Designing an antibody Fv against GreA

The target is transcription elongation factor GreA from Gammaproteobacteria: MIIGQSRYENWITARWRDCLIQASEAIKQEQRDQLATRIAMATVVETDEIMESRVQFGSRVTVFGIEEEEEQSFQIVSRDESVSGHGLLDQGSPLAQALFGAREGDVVRVLLANGSNSDYEVTHIRKPY

The starting Fv, numbered sequentially along each chain: VH: QVQLQQSGPELVRPGASVKMSCKASGYTFTNHRIHWVKQRPGQALEWIGMINSLNGKPTLNQKFRGKATLNVDKSSNTAYMQLSSLTSEDSAVYYCARFPENVHYWGQGTTLTVSS VL: DIQMTQSPASLSASVGETVTITCRASENKETKLTWYQQKQGKSPQLLVYNINNLAEGVPSRFSGSGSGTQFSLKINSLQPEDFGGYFCQHRYLLTRTFGGGTKLEVK

Computed backbone of the complex, before any changes:
Amino acid sequence: MIIGQSRYENWITARWRDCLIQASEAIKQEQRDQLATRIAMATVVETDEIMESRVQFGSRVTVFGIEEEEEQSFQIVSRDESVSGHGLLDQGSPLAQALFGAREGDVVRVLLANGSNSDYEVTHIRKPY
Amino acid sequence: QVQLQQSGPELVRPGASVKMSCKASGYTFTNHRIHWVKQRPGQALEWIGMINSLNGKPTLNQKFRGKATLNVDKSSNTAYMQLSSLTSEDSAVYYCARFPENVHYWGQGTTLTVSS
Amino acid sequence: DIQMTQSPASLSASVGETVTITCRASENKETKLTWYQQKQGKSPQLLVYNINNLAEGVPSRFSGSGSGTQFSLKINSLQPEDFGGYFCQHRYLLTRTFGGGTKLEVK
């Protein structure tokens, strides 16, 4: 197991790809070509490729924090997209890593830095908006 | 202020069913689960189960399967518990509650008396 | 299924004394143990969460400890308001189990 490397390191959502293309219209040609190369090297996930049977990159997920006793919802996205708005979870985060492959009703465990566990039940898996 | 307001006392005959309510306020109802707890006079607390306020899915203590049915009405921020086939063993105070890690909220309790 | 054995079932003590109440879990399941106080006719009140953390407003004379299957609530220098019922609660994933309770009475 390679520590620090995520399952979906070079993946982006179709929404983020479109956002980057739109943003490229405001930058100079040199930078535009560099951005186009980065987009071309990424694995783009289209909405219709996202299934609701298991958590994957791009899934919109609701979890129940068993310790917090609180429901929370997010879409699992790339690190760069995750900092662009609310309700977005970095695919590289410990929670996202624990969620990949889970089905509705599964309980996943995240090991915290202090050695204790934080447990989550997957309550909903949906396609992105 | 988080509040859980429970329905009033019930006096019922053996064999009947009863439905009690727990109206929540002061928080986003669908973000938190509601627990139900039984306490017979002078006895320990028993966890009955909890219900997911968002999708209505219950998690029940096996002891109460077939006895208790949990529901929610999101439009009124209200959780319900129905108890069936009542016996004198069901006479108790029933609480609804929320159990966040460091702060717990309890309803005031609903007293159920099953009397022949 | 985890069973919680709480002891003693009742305890008599005087103001100023120190008492200890214990809960034992039937299995070690990385217990998230909670302690409650319950006055007669009232809803339970949170004292200690996650083994040893005092809830907001709880006096420092209360303390929780334990690991594995053995857990304790200690009350130093009892005050008149400390008499009443005490319960532990075990949480494992989605399920919860209460201990049998301890009635703390004035001697």
């Amino acid at each position: 197991m390679i520590i620090g490397q995520s399952r979906y390191e070079n993946w982006i959502t179709a929404r983020w790809r479109d956002c980057l293309i739109q943003a490229s219209e405001a930058i100079k040609q040199e930078q535009r070509d560099q951005l186009a190369t980065r987009i071309a090297m990424a694995t783009v996930v289209e909405t219709d490729e996202i299934m609701e049977s298991r958590v994957q990159f791009g899934s919109r997920v609701t979890v129940f924090g068993i310790e917090e006793e609180e429901e929370q919802s997010f879409q699992i996205v790339s690190r760069d997209e995750s900092v662009s708005g609310h309700g977005l979870l970095d695919q590289g985060s410990p929670l996202a890593q624990a969620l990949f492959g889970a089905r509705e009703g599964d309980v996943v465990r995240v090991l915290l830095a202090n050695g204790s566990n934080s447990d989550y039940e997957v309550t909903h898996i949906r396609k992105p908006y | 202020q988080v509040q859980l307001q429970q329905s009033g006392p019930e006096l019922v005959r053996p064999g009947a069913s009863v439905k009690m309510s727990c109206k929540a306020s002061g928080y986003t109802f669908t973000n938190h689960r509601i627990h139900w707890v039984k306490q017979r006079p002078g006895q320990a607390l028993e966890w009955i189960g909890m219900i997911n306020s968002l999708n209505g899915k219950p998690t029940l203590n096996q002891k109460f399967r077939g006895k208790a049915t949990l529901n929610v009405d999101k439009s009124s921020n209200t959780a319900y518990m129905q108890l069936s086939s009542l016996t004198s063993e069901d006479s108790a105070v029933y609480y609804c509650a929320r159990f966040p890690e460091n702060v717990h909220y309890w309803g005031q309790g609903t007293t159920l008396t099953v009397s022949s | 299924d985890i069973q919680m054995t709480q002891s003693p079932a009742s305890l008599s003590a005087s103001v100023g004394e120190t008492v200890t109440i214990t809960c034992r879990a039937s299995e070690n399941k990385e217990t998230k143990l909670t302690w409650y106080q319950q006055k007669q006719g009232k809803s339970p009140q949170l004292l200690v969460y996650n083994i040893n953390n005092l809830a907001e407003g709880v006096p420092s004379r209360f303390s929780g400890s334990g690991s594995g299957t053995q857990f304790s609530l200690k009350i130093n220098s009892l005050q008149p308001e400390d008499f009443g019922g005490y319960f532990c609660q075990h949480r494992y994933l989605l399920t919860r189990t209460f201990g049998g309770g301890t009635k703390l009475e004035v001697k």

All structures here are predicted, and each binding outcome is computed from them rather than measured.

1. Problem: VH H32 hydrogen-bonds to the backbone of GreA E69 and rests against E70. VH R33 lies on F64 and forms salt bridges with E71 and E121, while VL R96 pairs with E69. Would VH H32S, VH R33K and VL R96E hurt predicted binding?

Solution: Yes, badly. No reliable complex emerges, and the starting design remains the running best. Placing glutamate opposite E69 probably causes repulsion, though any of the changes could contribute.

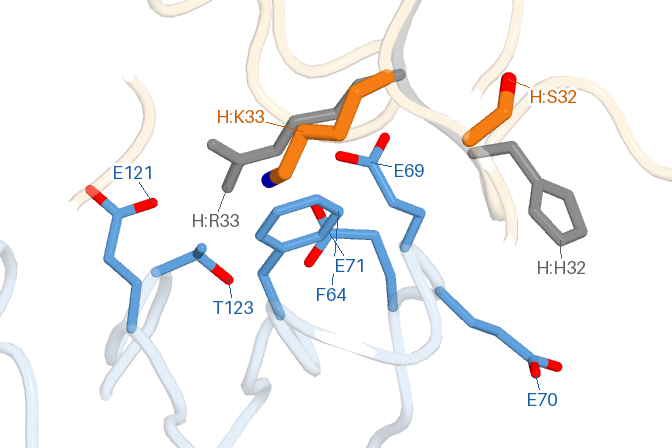
VH R33K and H32S overlaid on the earlier pose near GreA F64, E69, E70, E71 and E121, with old side chains gray, new ones orange and target residues blue. The close-ups each come from a single predicted structure, whose polar contacts are dashed; only those that persist from model to model count as bonds in the text.

2. Problem: VH R33 spans GreA F64, E71 and E121, whereas VH F99 only grazes E69. Do VH R33H and F99N improve predicted binding?

Solution: No, it becomes far worse, and the mutant cannot be placed with confidence. Histidine is shorter and mostly uncharged, so it may fail to bridge the glutamates, but F99N could also matter.

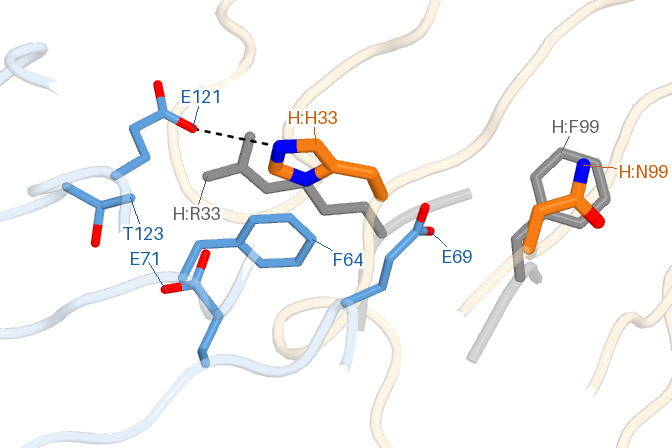
VH R33H and F99N with GreA F64, E69, E71 and E121.

3. Problem: VH H35 packs against and hydrogen-bonds to GreA E69, which VH F99 brushes. How do VH H35F and F99R affect the computed favourability of binding?

Solution: It goes down, and the pose becomes uncertain. Phenylalanine cannot supply histidine's hydrogen bond, and the added arginine may not fit. Their effects cannot be separated.

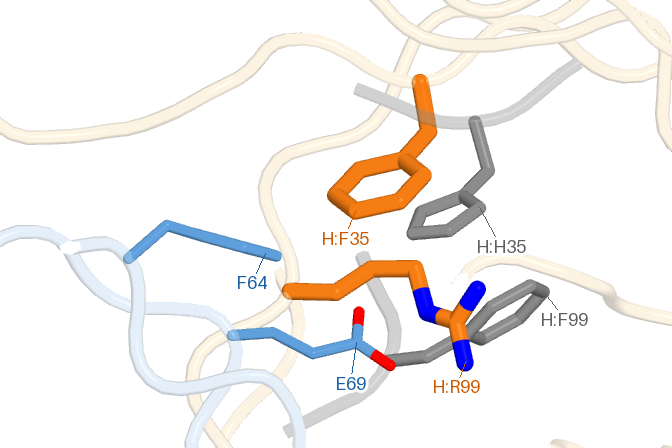
VH H35F and F99R with GreA F64 and E69.

4. Problem: VH N31 makes a backbone-to-backbone hydrogen bond with GreA E71, and VH E101 sits at the edge of E67 and E68. After VH N31K and E101R, does predicted binding go down?

Solution: No, it rises sharply, and this mutant becomes the running best. VH K31 keeps the backbone bond. VH R101 packs against E67, bonds to its backbone and forms a salt bridge with E68. VL N50 gains a hydrogen bond to E67, while VL K32 loses E67 and VL L93 loses D119. Both changes add positive charge near an acidic stretch, which probably explains the gain.

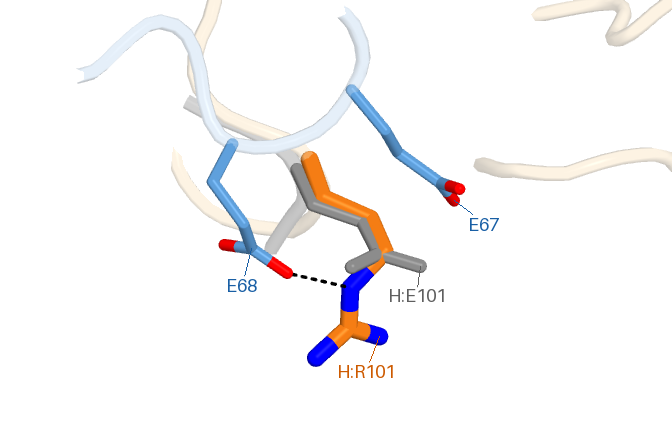
VH E101R with GreA E67 and E68.

5. Problem: VH R33 still contacts GreA F64, E71 and E121, and VL R91 leans on I66. Are VH R33M and VL R91K likely to strengthen binding in the model?

Solution: No, they weaken it greatly, leaving no dependable pose. Methionine could cover F64 but cannot form salt bridges, a plausible cause, although VL R91K is not tested alone.

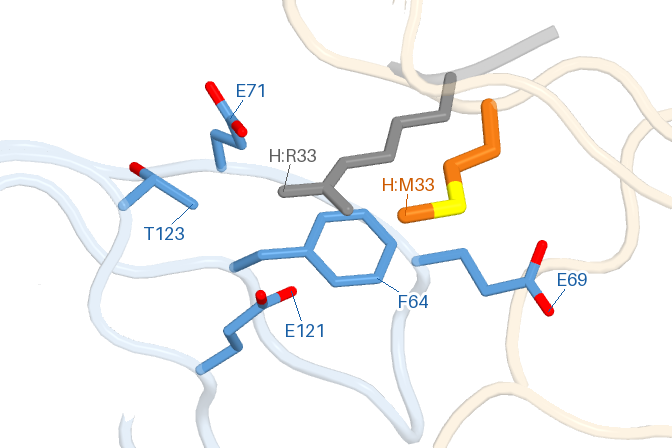
VH R33M with GreA F64, E69, E71 and E121.

6. Problem: Would VH R33K alone, keeping a positive charge where arginine meets GreA F64, E71 and E121, hurt predicted binding?

Solution: Yes, severely, and no trustworthy pose is found. Charge alone is evidently insufficient. Arginine's flat, branched guanidinium group can probably reach both glutamates while lying against F64, which lysine's compact tip would struggle to do.

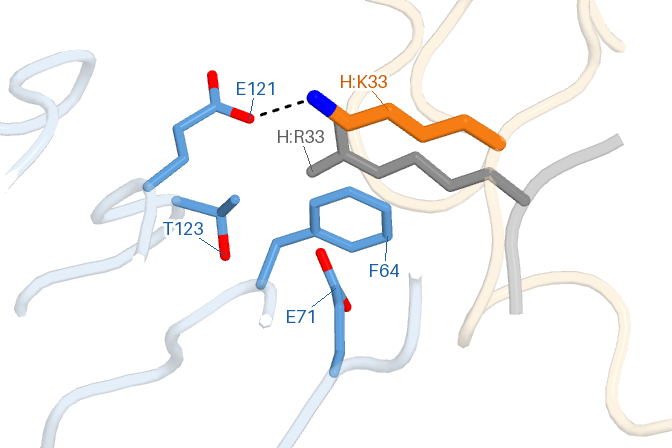
VH R33K with GreA F64, E71, E121 and T123.

7. Problem: VH N55, in CDR-H2, makes only glancing contact with GreA H124. Does VH N55I improve predicted binding?

Solution: Yes, it goes up, giving a new running best. VH I55 packs against T123 and H124. VH R33 also gains a hydrogen bond to T123, and VH L54 settles against T62. A branched hydrophobic side chain seems to cover this strand surface better than a polar amide.

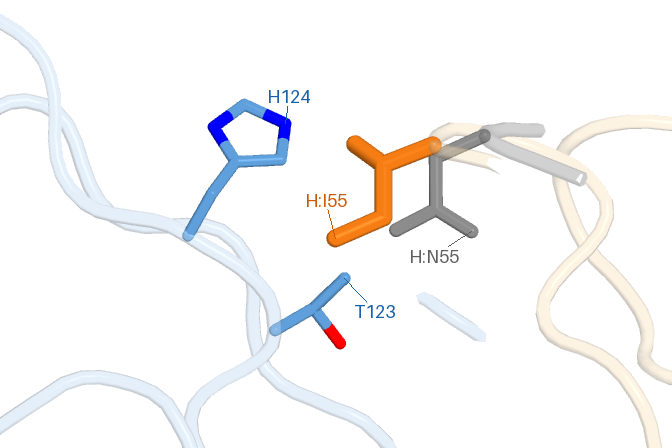
VH N55I with GreA T123 and H124.

8. Problem: VH P100 skims GreA E67, E68 and E69, and VL E30 forms a salt bridge with R109. How do VH P100G and VL E30D affect the computed favourability of binding?

Solution: It is essentially unaffected, so neither change is kept. Glycine makes the same light contacts as proline, while the shorter aspartate barely reaches R109. Neither original side chain appears essential.

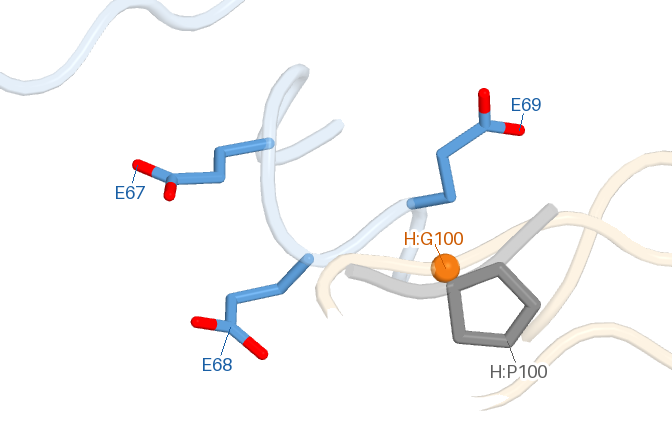
VH P100G with GreA E67, E68 and E69.

9. Problem: In the running best, VH R101 packs against and forms salt bridges with GreA E67 and E68, besides bonding to the E67 backbone. After VH R101G, does predicted binding go down?

Solution: Yes, steeply, and the pose is no longer reliable. Glycine removes both charge and packing and may loosen CDR-H3, suggesting that this arginine anchors the loop.

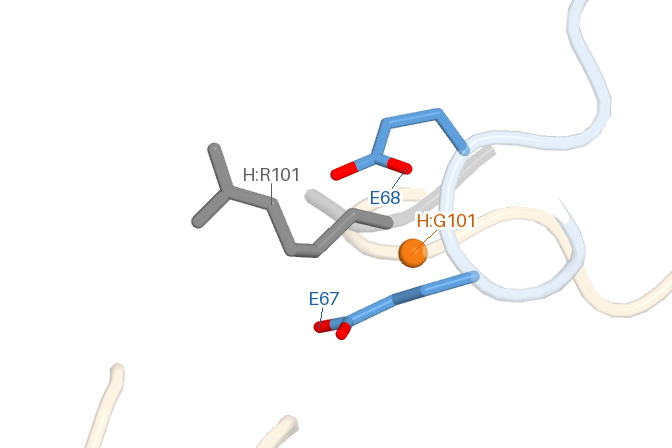
VH R101G with GreA E67 and E68.

10. Problem: VH N52 lies just beside GreA E71 and T123, VH I55 covers T123 and H124, and VH R101 grips E67 and E68. Are VH N52D, I55F and R101Y likely to strengthen binding in the model?

Solution: No, they weaken it. VH D52 brings negative charge close to E71, and VH Y101 keeps the backbone bond and packing with E67 but forms no salt bridges. VH F55 extends to T62 as VH L54 loses it, while VH M50 gains F64 and VH K57 pairs with E121. Poorer charge matching probably outweighs those gains, though no change is isolated.

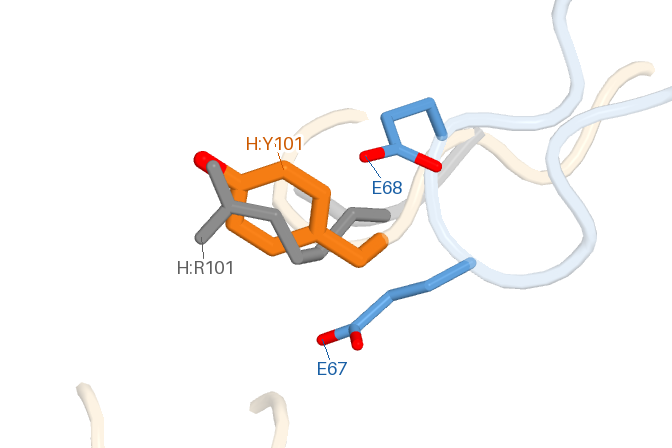
VH R101Y with GreA E67 and E68.

11. Problem: VL E30 pairs with GreA R109. Would VL E30D on its own hurt predicted binding?

Solution: No, it has no real effect, and the running best stands. Aspartate again falls short of a salt bridge, so this pairing seems to contribute little, perhaps because water competes for it.

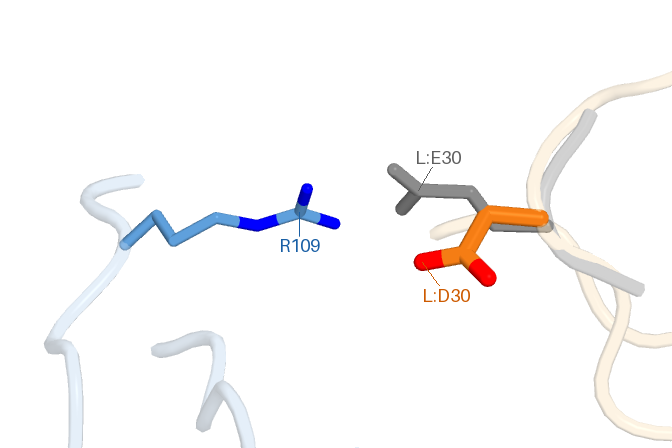
VL E30D with GreA R109.

12. Problem: VH R33 engages GreA F64, E71, E121 and T123. VH L54 rests on T62 and H124, and VL L94 on F64, I66 and E121. Do VH R33L, VH L54I and VL L94A improve predicted binding?

Solution: No, it is far worse, with no credible pose. Losing the arginine could suffice, as with R33K, and alanine probably leaves a hydrophobic patch uncovered too.

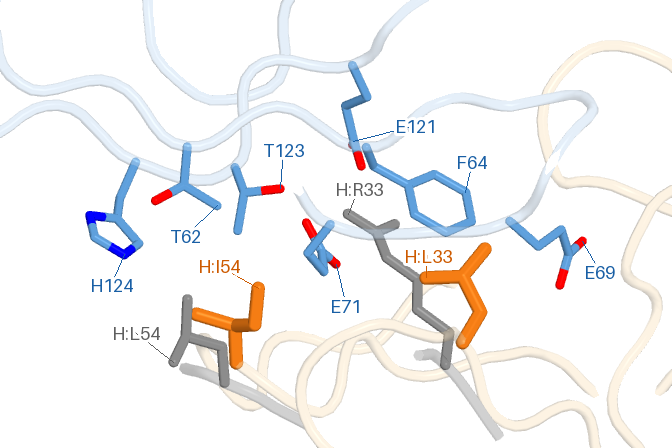
VH R33L and L54I overlaid on the earlier pose near GreA T62, F64, E71, E121, T123 and H124.

13. Problem: VL N50 hydrogen-bonds to GreA E67, VL R91 lies against I66, and VL L93 against D119. How do VL N50H, R91Y and L93A affect the computed favourability of binding?

Solution: It drops a long way. VL H50 only grazes E67, VL Y91 only grazes I66 and E67, and VL A93 has no lasting contact. VH L54 also loses T62, and VH I55 loses H124. The combined changes seem to loosen the fit across both chains.

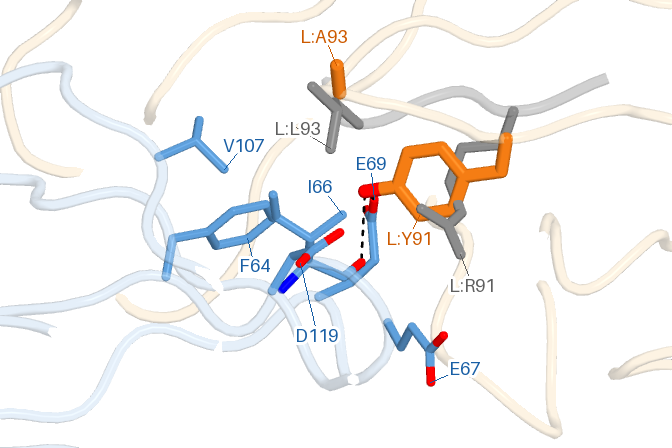
VL R91Y and L93A with GreA I66, E67 and D119.

14. Problem: VH N52 brushes GreA E71 and T123, VH L54 packs against T62 and H124, and VH P100 skims E67 through E69. After VH N52A, L54E and P100G, does predicted binding go down?

Solution: No, it goes up instead, and all these changes are kept. The new residues touch GreA only lightly. Elsewhere, VH F99 packs against E69, where VH H35 retains only its hydrogen bond. VL R91 shifts from I66 to E67, and VL L94 gains V107. The Fv may settle differently, but the contacts do not clearly explain the gain.

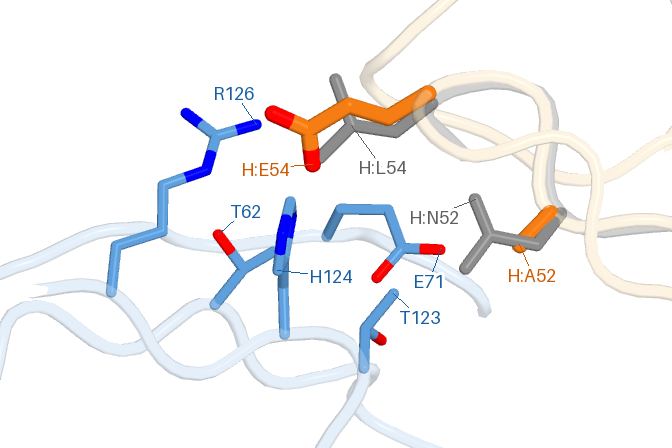
VH L54E and N52A with GreA T62, E71, T123 and H124.

The best design carries VH N31K, N52A, L54E, N55I, P100G and E101R, with VL unchanged. It has a confidently modelled interface and is predicted to bind far better than the start: VH: QVQLQQSGPELVRPGASVKMSCKASGYTFTKHRIHWVKQRPGQALEWIGMIASEIGKPTLNQKFRGKATLNVDKSSNTAYMQLSSLTSEDSAVYYCARFGRNVHYWGQGTTLTVSS VL: DIQMTQSPASLSASVGETVTITCRASENKETKLTWYQQKQGKSPQLLVYNINNLAEGVPSRFSGSGSGTQFSLKINSLQPEDFGGYFCQHRYLLTRTFGGGTKLEVK

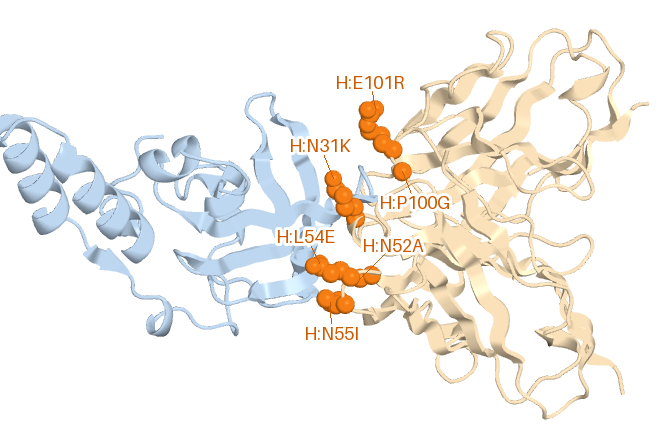
The final complex, with GreA pale blue, the Fv pale orange and side chains that differ from the start as orange spheres.

The predictions favor a binder that meets GreA's acidic stretch, E67 through E71, with positive charges and hydrogen-bond donors. Arginine has the strongest support at VH 33, spanning F64, E71 and E121, and at VH 101, against E67. VH H32, VH H35, VL N50, VL R91 and VL R96 also serve this stretch, though they are only tested in combinations.

Hydrophobic side chains suit the neighbouring surface: VH I55 on T123 and H124, and, with less direct evidence, VL L94 on F64, I66 and V107. The salt bridge from VL E30 to R109 appears dispensable. The predictions argue against replacing either anchoring arginine, even with lysine at VH 33, and more tentatively against shrinking the VL leucines or placing acids beside GreA's glutamates.